Biochemist: The target is a redoxin domain-containing protein from Flammeovirga: MRMHFRIFIIMLLLSSCQQNESDFLKNINSLSLIQVSKSNDFNSDKTIYTFFNTTCHYCQIEIKEIKDNSELEFRDISFILISDENIEVLKEFIKTENLVKINNIKIYKCDELEFFQTFPASKTPTSWVIENNKCIYRELGWTPMKKLLSKFKE

The starting minibinder is: MSIEEIISLLEKPIEPIDEFLRAVAARGGGDRAQLIKNEGPDYERNLRIKAKLEALLAEAKREAQ

Folding the sequences together gives this model.
């Protein structure tokens, strides 16, 4: 019975494996994300979603770029960070990296299989650039944040 | 959805995962410490996902008999 329910749940998610970038928000909103970061009211038409892992060196570089510029060049950018790691690992990461003070970062936990089936990203970090609720660019692997920001049309 | 459709969907992502794992293994012929630092988490995650898919696949195939 429990295996049958798990297969049923995975099957619902597998049907989205080949969706194009224009369906990104529909797909991300279909996921069972748990917010690990503190709630905040920050919102922007310019959003970067990043799938990451706390032990990934390039992910640590990206997060440092965001932290160092969050009140400067990146002040109008919303950063949504998503990881499939254990919630306690993510809570410790938020604490160690002092991310509570950054008001334009939100951190979510996803389910590993659910996320992989919806967004089959073999590499971390993987980023999606969203402008006006539309995915306009995807980057597999690390790139300087300036490249991602250059994709915004405004 | 039929059990046969479930089996097909569980099998579909395995070859792309294996391609990634082989590519990482091929790149690892040089600096192992730097490879682990840069790709270790991705390698371990893809290996873990594959194991979960194979376990579910085995259960689904048993149910189909």
């Amino acid at each position: 019975m429990r295996m049958h329910f798990r297969i049923f749940i995975i099957m619902l998610l597998l049907s989205s494996c080949q969706q194009n970038e224009s369906d990104f928000l529909k797909n991300i909103n279909s996921l069972s994300l748990i917010q690990v970061s503190k709630s905040n009211d920050f919102n922007s038409d310019k959003t970067i979603y990043t799938f990451f892992n706390t032990t990934c060196h390039y992910c640590q570089i990206e997060i440092k770029e965001i932290k160092d510029n969050s009140e400067l060049e990146f002040r109008d950018i919303s950063f949504i960070l998503i990881s499939d790691e254990n919630i306690e690992v993510l809570k410790e990461f938020i604490k160690t990296e002092n991310l509570v003070k950054i008001n334009n970062i939100k951190i979510y936990k996803c389910d590993e299989l659910e996320f992989f089936q919806t967004f089959p990203a073999s590499k971390t970090p993987t980023s999606w650039v969203i402008e006006n609720n539309k995915c306009i660019y995807r980057e597999l692997g690390w790139t300087p944040m300036k490249k991602l920001l250059s994709k915004f049309k405004e | 959805m039929s059990i046969e459709e479930i089996i097909s969907l569980l099998e579909k992502p395995i070859e792309p995962i294996d391609e990634f794992l082989r590519a990482v293994a091929a790149r690892g012929g040089g600096d192992r410490a730097q490879l682990i630092k840069n790709e270790g988490p991705d390698y371990e995650r893809n290996l873990r996902i594959k194991a979960k898919l194979e376990a579910l696949l085995a259960e689904a195939k048993r149910e189909a008999q």

Where do they meet?

Structural biologist: The binder's second helix runs from target T55, H57 and Y58, past the S122–T124 loop, to E112, L113 and F116. Its first helix adds contacts with target F116, S122 and K123. All structures and binding effects here are model predictions, not experimental findings.

Biochemist: The first trial makes binder swaps I17→M, P41→S, R45→M and A60→F. What did those residues touch?

Structural biologist: I17 met target F116, P41 met T55, and R45 lay against F51 while hydrogen-bonding to the A121 and S122 backbone. A60 had no steady partner. The calculation strongly disfavors the set and cannot place the binder reliably, so no contacts explain the loss.

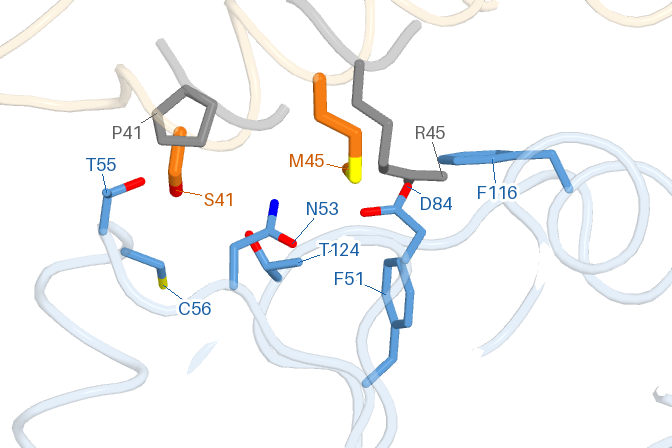
Binder R45→M and P41→S near target F51 and T55, with old side chains gray, new ones orange and target residues blue. In every panel, a dashed line is a polar contact in that particular model; some don't hold up in repeat predictions, and the text doesn't count them.

Biochemist: What about N38→D, where the asparagine rests on target Y58?

Structural biologist: The prediction is essentially level, so the starting design remains the current lead. Aspartate, similar in shape, keeps that contact.

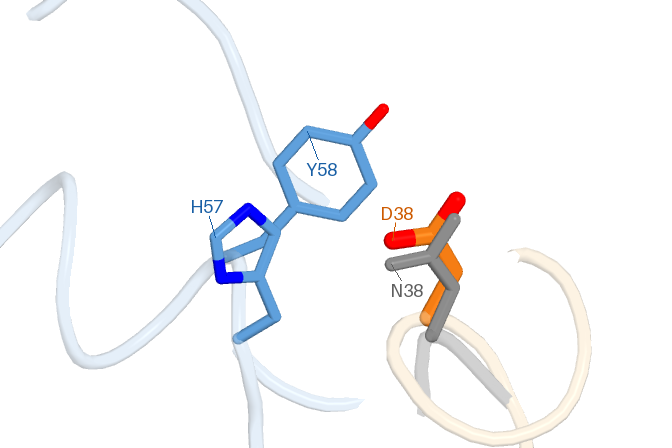
Binder N38→D beside target H57 and Y58.

Biochemist: And L9→V in the first helix, where leucine has no steady partner?

Structural biologist: The score hardly moves, and the swap is dropped. Valine touches target L12, while binder N46 loses a hydrogen bond to target S122. Position 9 seems to matter little in this pose.

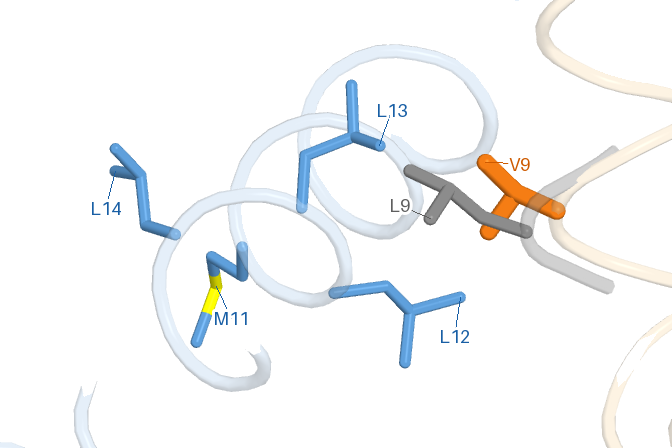
Binder L9→V near target L12 and L13.

Biochemist: Next is P41→V, replacing the proline against target T55.

Structural biologist: The modelled interface improves, making this the current lead. Valine keeps target T55 and adds N53 and C56, and binder L10 picks up target I9. Fuller packing on the loop probably helps, and removing proline may steady the second helix.

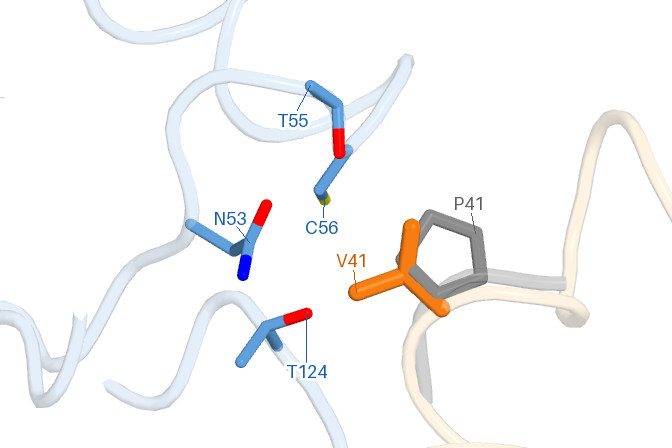
Binder P41→V among target N53, T55 and C56.

Biochemist: Now L9→Y, V41→I, N46→Y and E63→R. Besides V41's loop contacts, L9 touches target L13, N46 hydrogen-bonds to target S122, and E63 pairs with target R2 and R6.

Structural biologist: This comes out behind in the prediction. Y9 meets target L12 and Q117, I41 loses target T55, and Y46 trades target S122 for F116 and the P120 backbone. R63 rests on target F5 without the salt bridges. Lost polar pairings may outweigh the new packing, though no swap is isolated.

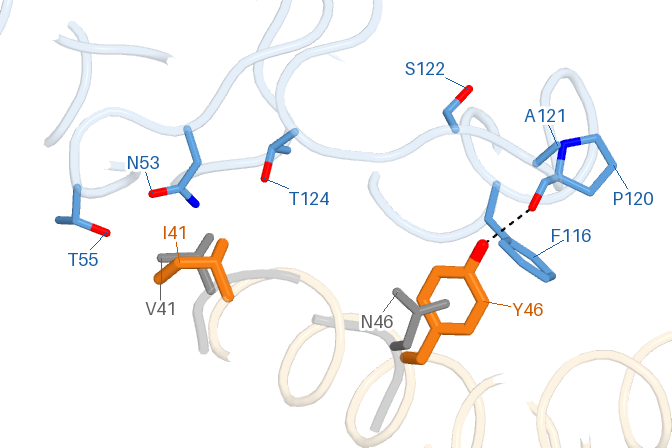
Binder V41→I and N46→Y near target N53, F116 and P120.

Biochemist: What of F20→Y, V41→K, R48→H and L56→F? F20 touches target S122 and K123, V41 the target's N53 loop, R48 target E112, and L56 target F5, F8 and I9.

Structural biologist: The set is far inferior by the score. Y20 moves to target A121 and F56 to target L113. K41 only grazes target T55, and H48 gives up the salt bridge to target E112. Those two losses are plausible causes.

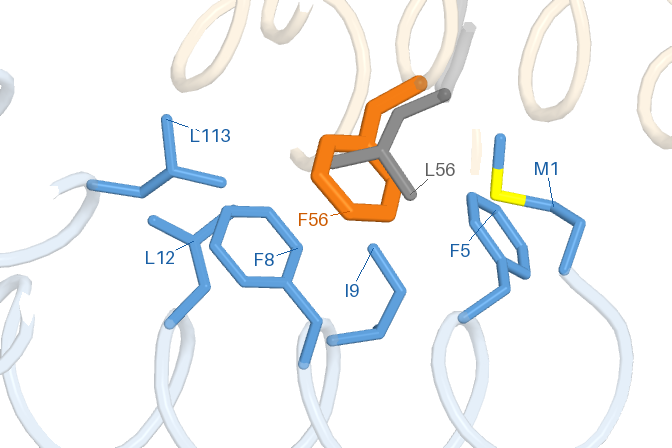
Binder L56→F with target F5, F8, I9 and L113.

Biochemist: And P13→V alone? That first-helix proline sits on target F116.

Structural biologist: The calculation disfavors it. Valine still reaches F116, but the binder shifts, losing contacts with target I9, L13 and L113. The cost appears to lie in that repositioning.

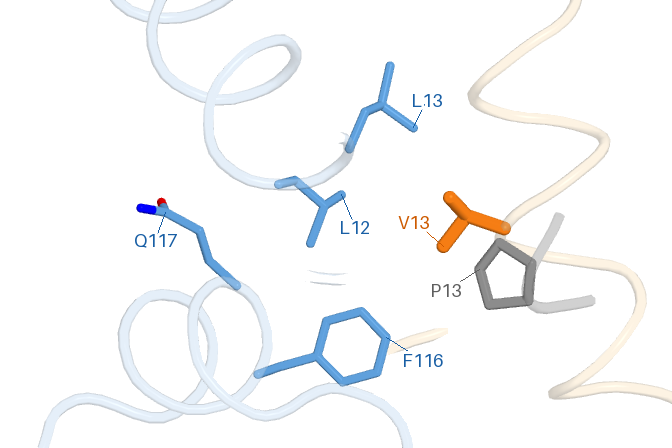
Binder P13→V near target F116 and Q117.

Biochemist: Next come I7→E, P13→V, N38→D and V41→H. I7 has no steady partner, P13 meets target F116, N38 brushes target H57 and Y58, and V41 covers the target's N53 loop.

Structural biologist: This comes out far ahead in the prediction, and all four swaps enter the current lead. H41 packs against target N53 and C56 and hydrogen-bonds to T124. D38 meets target Y58, V13 meets target F116, and E7 stays free. The pose shifts, bringing binder L9 onto target F116 and Q117, and binder K12 onto target P120.

Histidine's ring can both pack and hydrogen-bond, so bridging two target loops is an attractive explanation, but it is never tested alone. Since P13→V lost by itself and N38→D was neutral, context seems important.

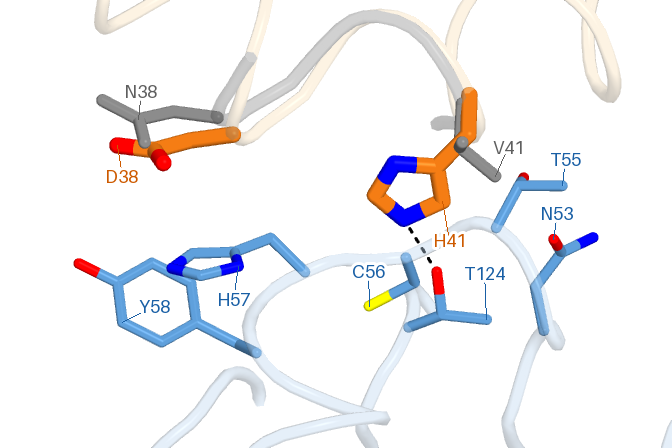
Binder V41→H and N38→D with target N53, C56, Y58 and T124.

Biochemist: Then L9→V, V13→Q, K37→G and E39→K? The first two residues cover target F116, K37 touches target H57, and E39 has no steady contact.

Structural biologist: The modelled interface deteriorates sharply. The binder moves, V9 and Q13 leave target F116 for the area around L12, and G37 loses target H57. Binder H41 also slips off target C56. Weaker hydrophobic anchoring by the first helix may contribute.

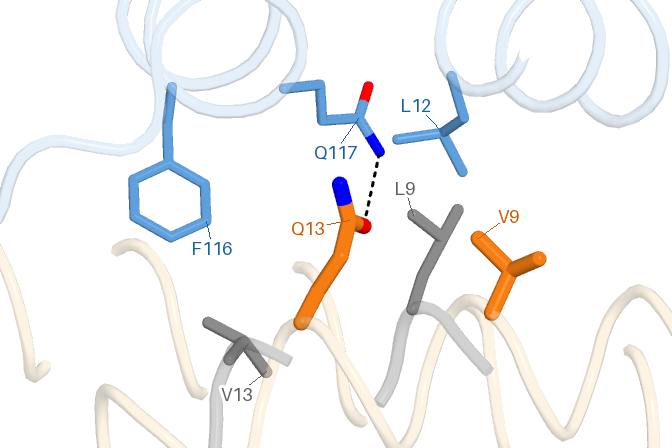
Binder L9→V and V13→Q near target L12 and F116, with the old binder overlaid on the new pose.

Biochemist: How about E39→A, R45→M, R48→A and L56→G? R45 now pairs with target D84 beside F51, and R48 with target E112. E39 is free, and L56 skims target L113.

Structural biologist: By the model, this is much less likely to bind, and no dependable pose emerges. Removing both arginines' salt bridges is a reasonable suspect, though glycine could also weaken the helix.

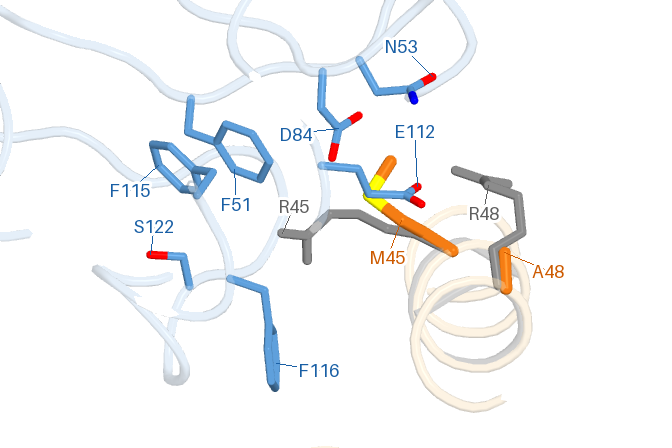
Binder R45→M and R48→A, overlaid on the earlier pose, near target D84 and E112.

Biochemist: What does L53→F do, where leucine lies against target L113?

Structural biologist: It is heavily disfavored by the calculation. Phenylalanine reaches both target L113 and F116, but the pose changes and binder L9 and K12 lose their partners. The larger ring probably competes with L9 for the target's F116 patch.

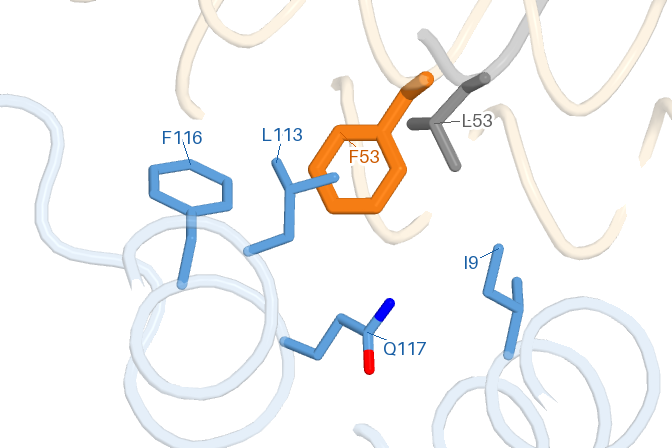
Binder L53→F beside target L113 and F116, with the old binder overlaid on the new pose.

Biochemist: And L9→V alone, now that leucine touches target F116 and Q117?

Structural biologist: It falls far behind in the prediction. Valine settles on target L12 and L13, and the shifted binder loses K12's contact with target P120 and L53's with target L113. The same swap was harmless earlier, so leucine's longer reach apparently matters once it has this patch to cover.

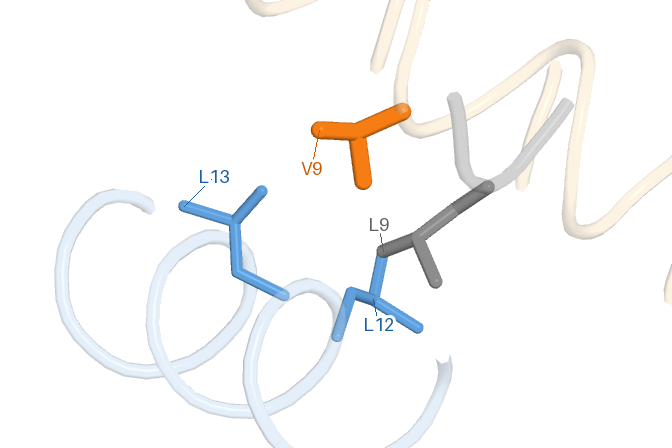
Binder L9→V near target L12 and L13, with the old binder overlaid on the new pose.

Biochemist: Next are L9→I, V13→I, I49→S and L53→T. The first three residues all touch target F116, I49 also meets target E112, and L53 meets target L113.

Structural biologist: The result is markedly inferior by the score. In a shifted pose, I9 moves to target L13 and L14, while I13 touches target F116 and P120. S49 keeps only target F116, which T53 scarcely reaches. Small polar side chains likely cover this greasy surface poorly, though position 9 may share the blame.

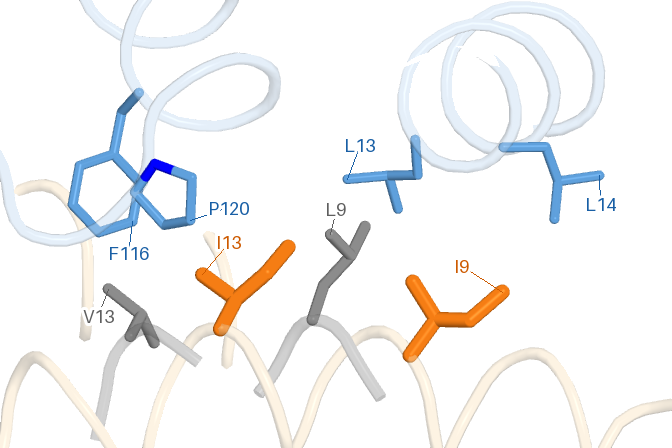
Binder V13→I and L9→I near target L13, F116 and P120, with the old binder overlaid on the new pose.

Biochemist: What about M1→K, D38→S, E39→A and R45→Q? Binder M1 touches target Q117, D38 target Y58, and R45 target F51 and D84, while E39 is unpaired.

Structural biologist: The calculation strongly disfavors them. K1 and S38 keep the old partners, and A39 has none. Q45 hydrogen-bonds to target D84 but loses the salt bridge and the F51 packing, making it the likeliest cause.

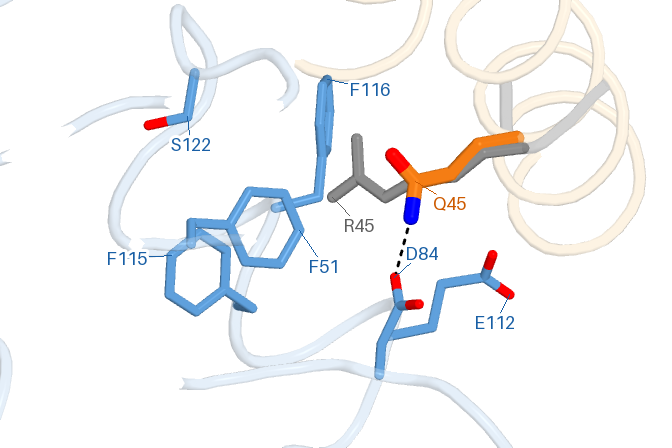
Binder R45→Q with target F51 and D84.

Biochemist: And V13→E, replacing the valine on target F116?

Structural biologist: The modelled interface deteriorates greatly. Glutamate hydrogen-bonds to target S16 and Q117, the binder shifts, and its L9 and K12 lose their contacts. The charged group seems to seek polar partners at the expense of hydrophobic packing.

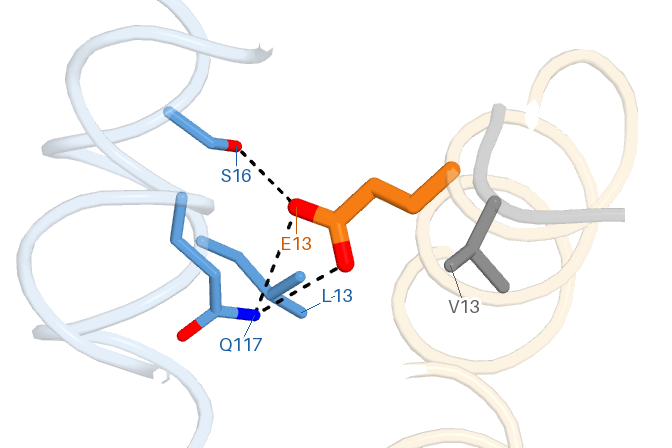
Binder V13→E near target S16 and Q117, with the old binder overlaid on the new pose.

Biochemist: What happens with D42→N? The aspartate lies against target K123 and hydrogen-bonds to T124's backbone and side chain.

Structural biologist: It roughly ties by the score, so the current lead keeps D42. Asparagine preserves those hydrogen bonds, and binder E39 gains a salt bridge to target K123. Hydrogen bonding may matter more than charge at position 42.

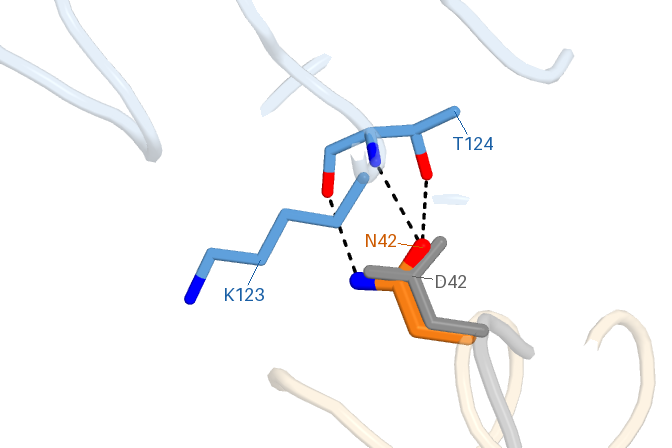
Binder D42→N beside target K123 and T124.

Biochemist: And V13→W, H41→L, R45→A and I49→R? V13 and I49 touch target F116, H41 bridges the target loops, and R45 pairs with target D84.

Structural biologist: The model rates this far less likely to bind and finds no trustworthy placement. There are no new contacts to interpret, but it removes polar anchors while putting bulk and charge beside target F116, and either could hurt.

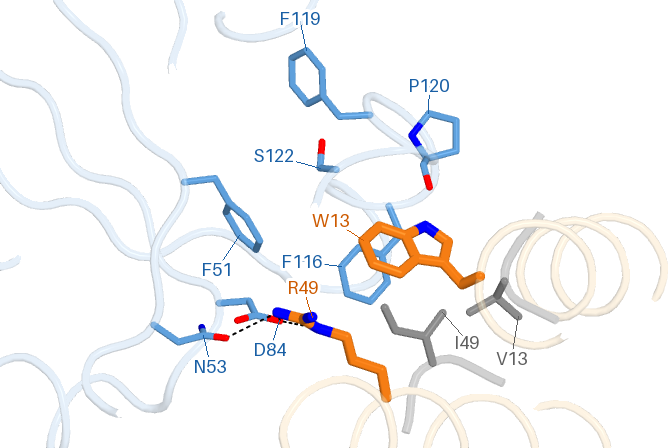
Binder I49→R and V13→W near target F116, F119 and P120.

Biochemist: Which design is best overall?

Structural biologist: The one carrying I7→E, P13→V, N38→D and P41→H, predicted to be far superior to the start: MSIEEIESLLEKVIEPIDEFLRAVAARGGGDRAQLIKDEGHDYERNLRIKAKLEALLAEAKREAQ

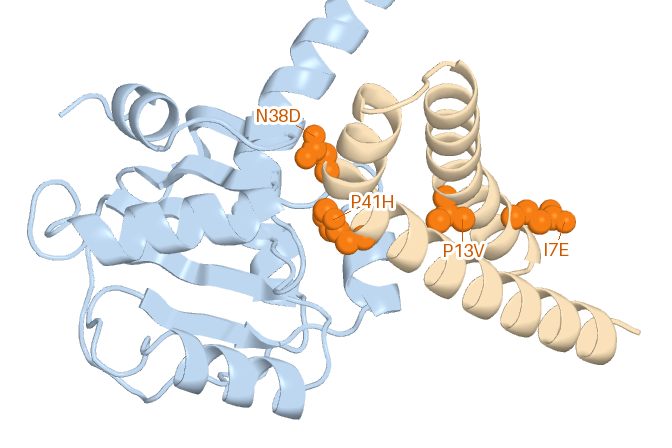
The final complex, with the target pale blue, the binder pale orange and side chains that differ from the start as orange spheres.

Biochemist: So what does this target want from a binder?

Structural biologist: The predictions favor fitted aliphatic side chains over target L113 and F116: binder L9, V13, I49 and L53. Single swaps argue against shortening position 9, placing an acid at 13, or enlarging 53 to an aromatic ring.

At the target loops, they favor a binder residue at 41 that both packs and hydrogen-bonds, as histidine does, and aspartate or asparagine at 42 to engage target T124. They also favor positive partners for the target's acids, with binder R45 at D84 and binder R48 and K52 at E112. Every variant replacing either arginine falls far behind, though always alongside other swaps. Finally, they discourage gaining a local contact at the price of pulling the first helix away from its hold on target F116, Q117 and P120.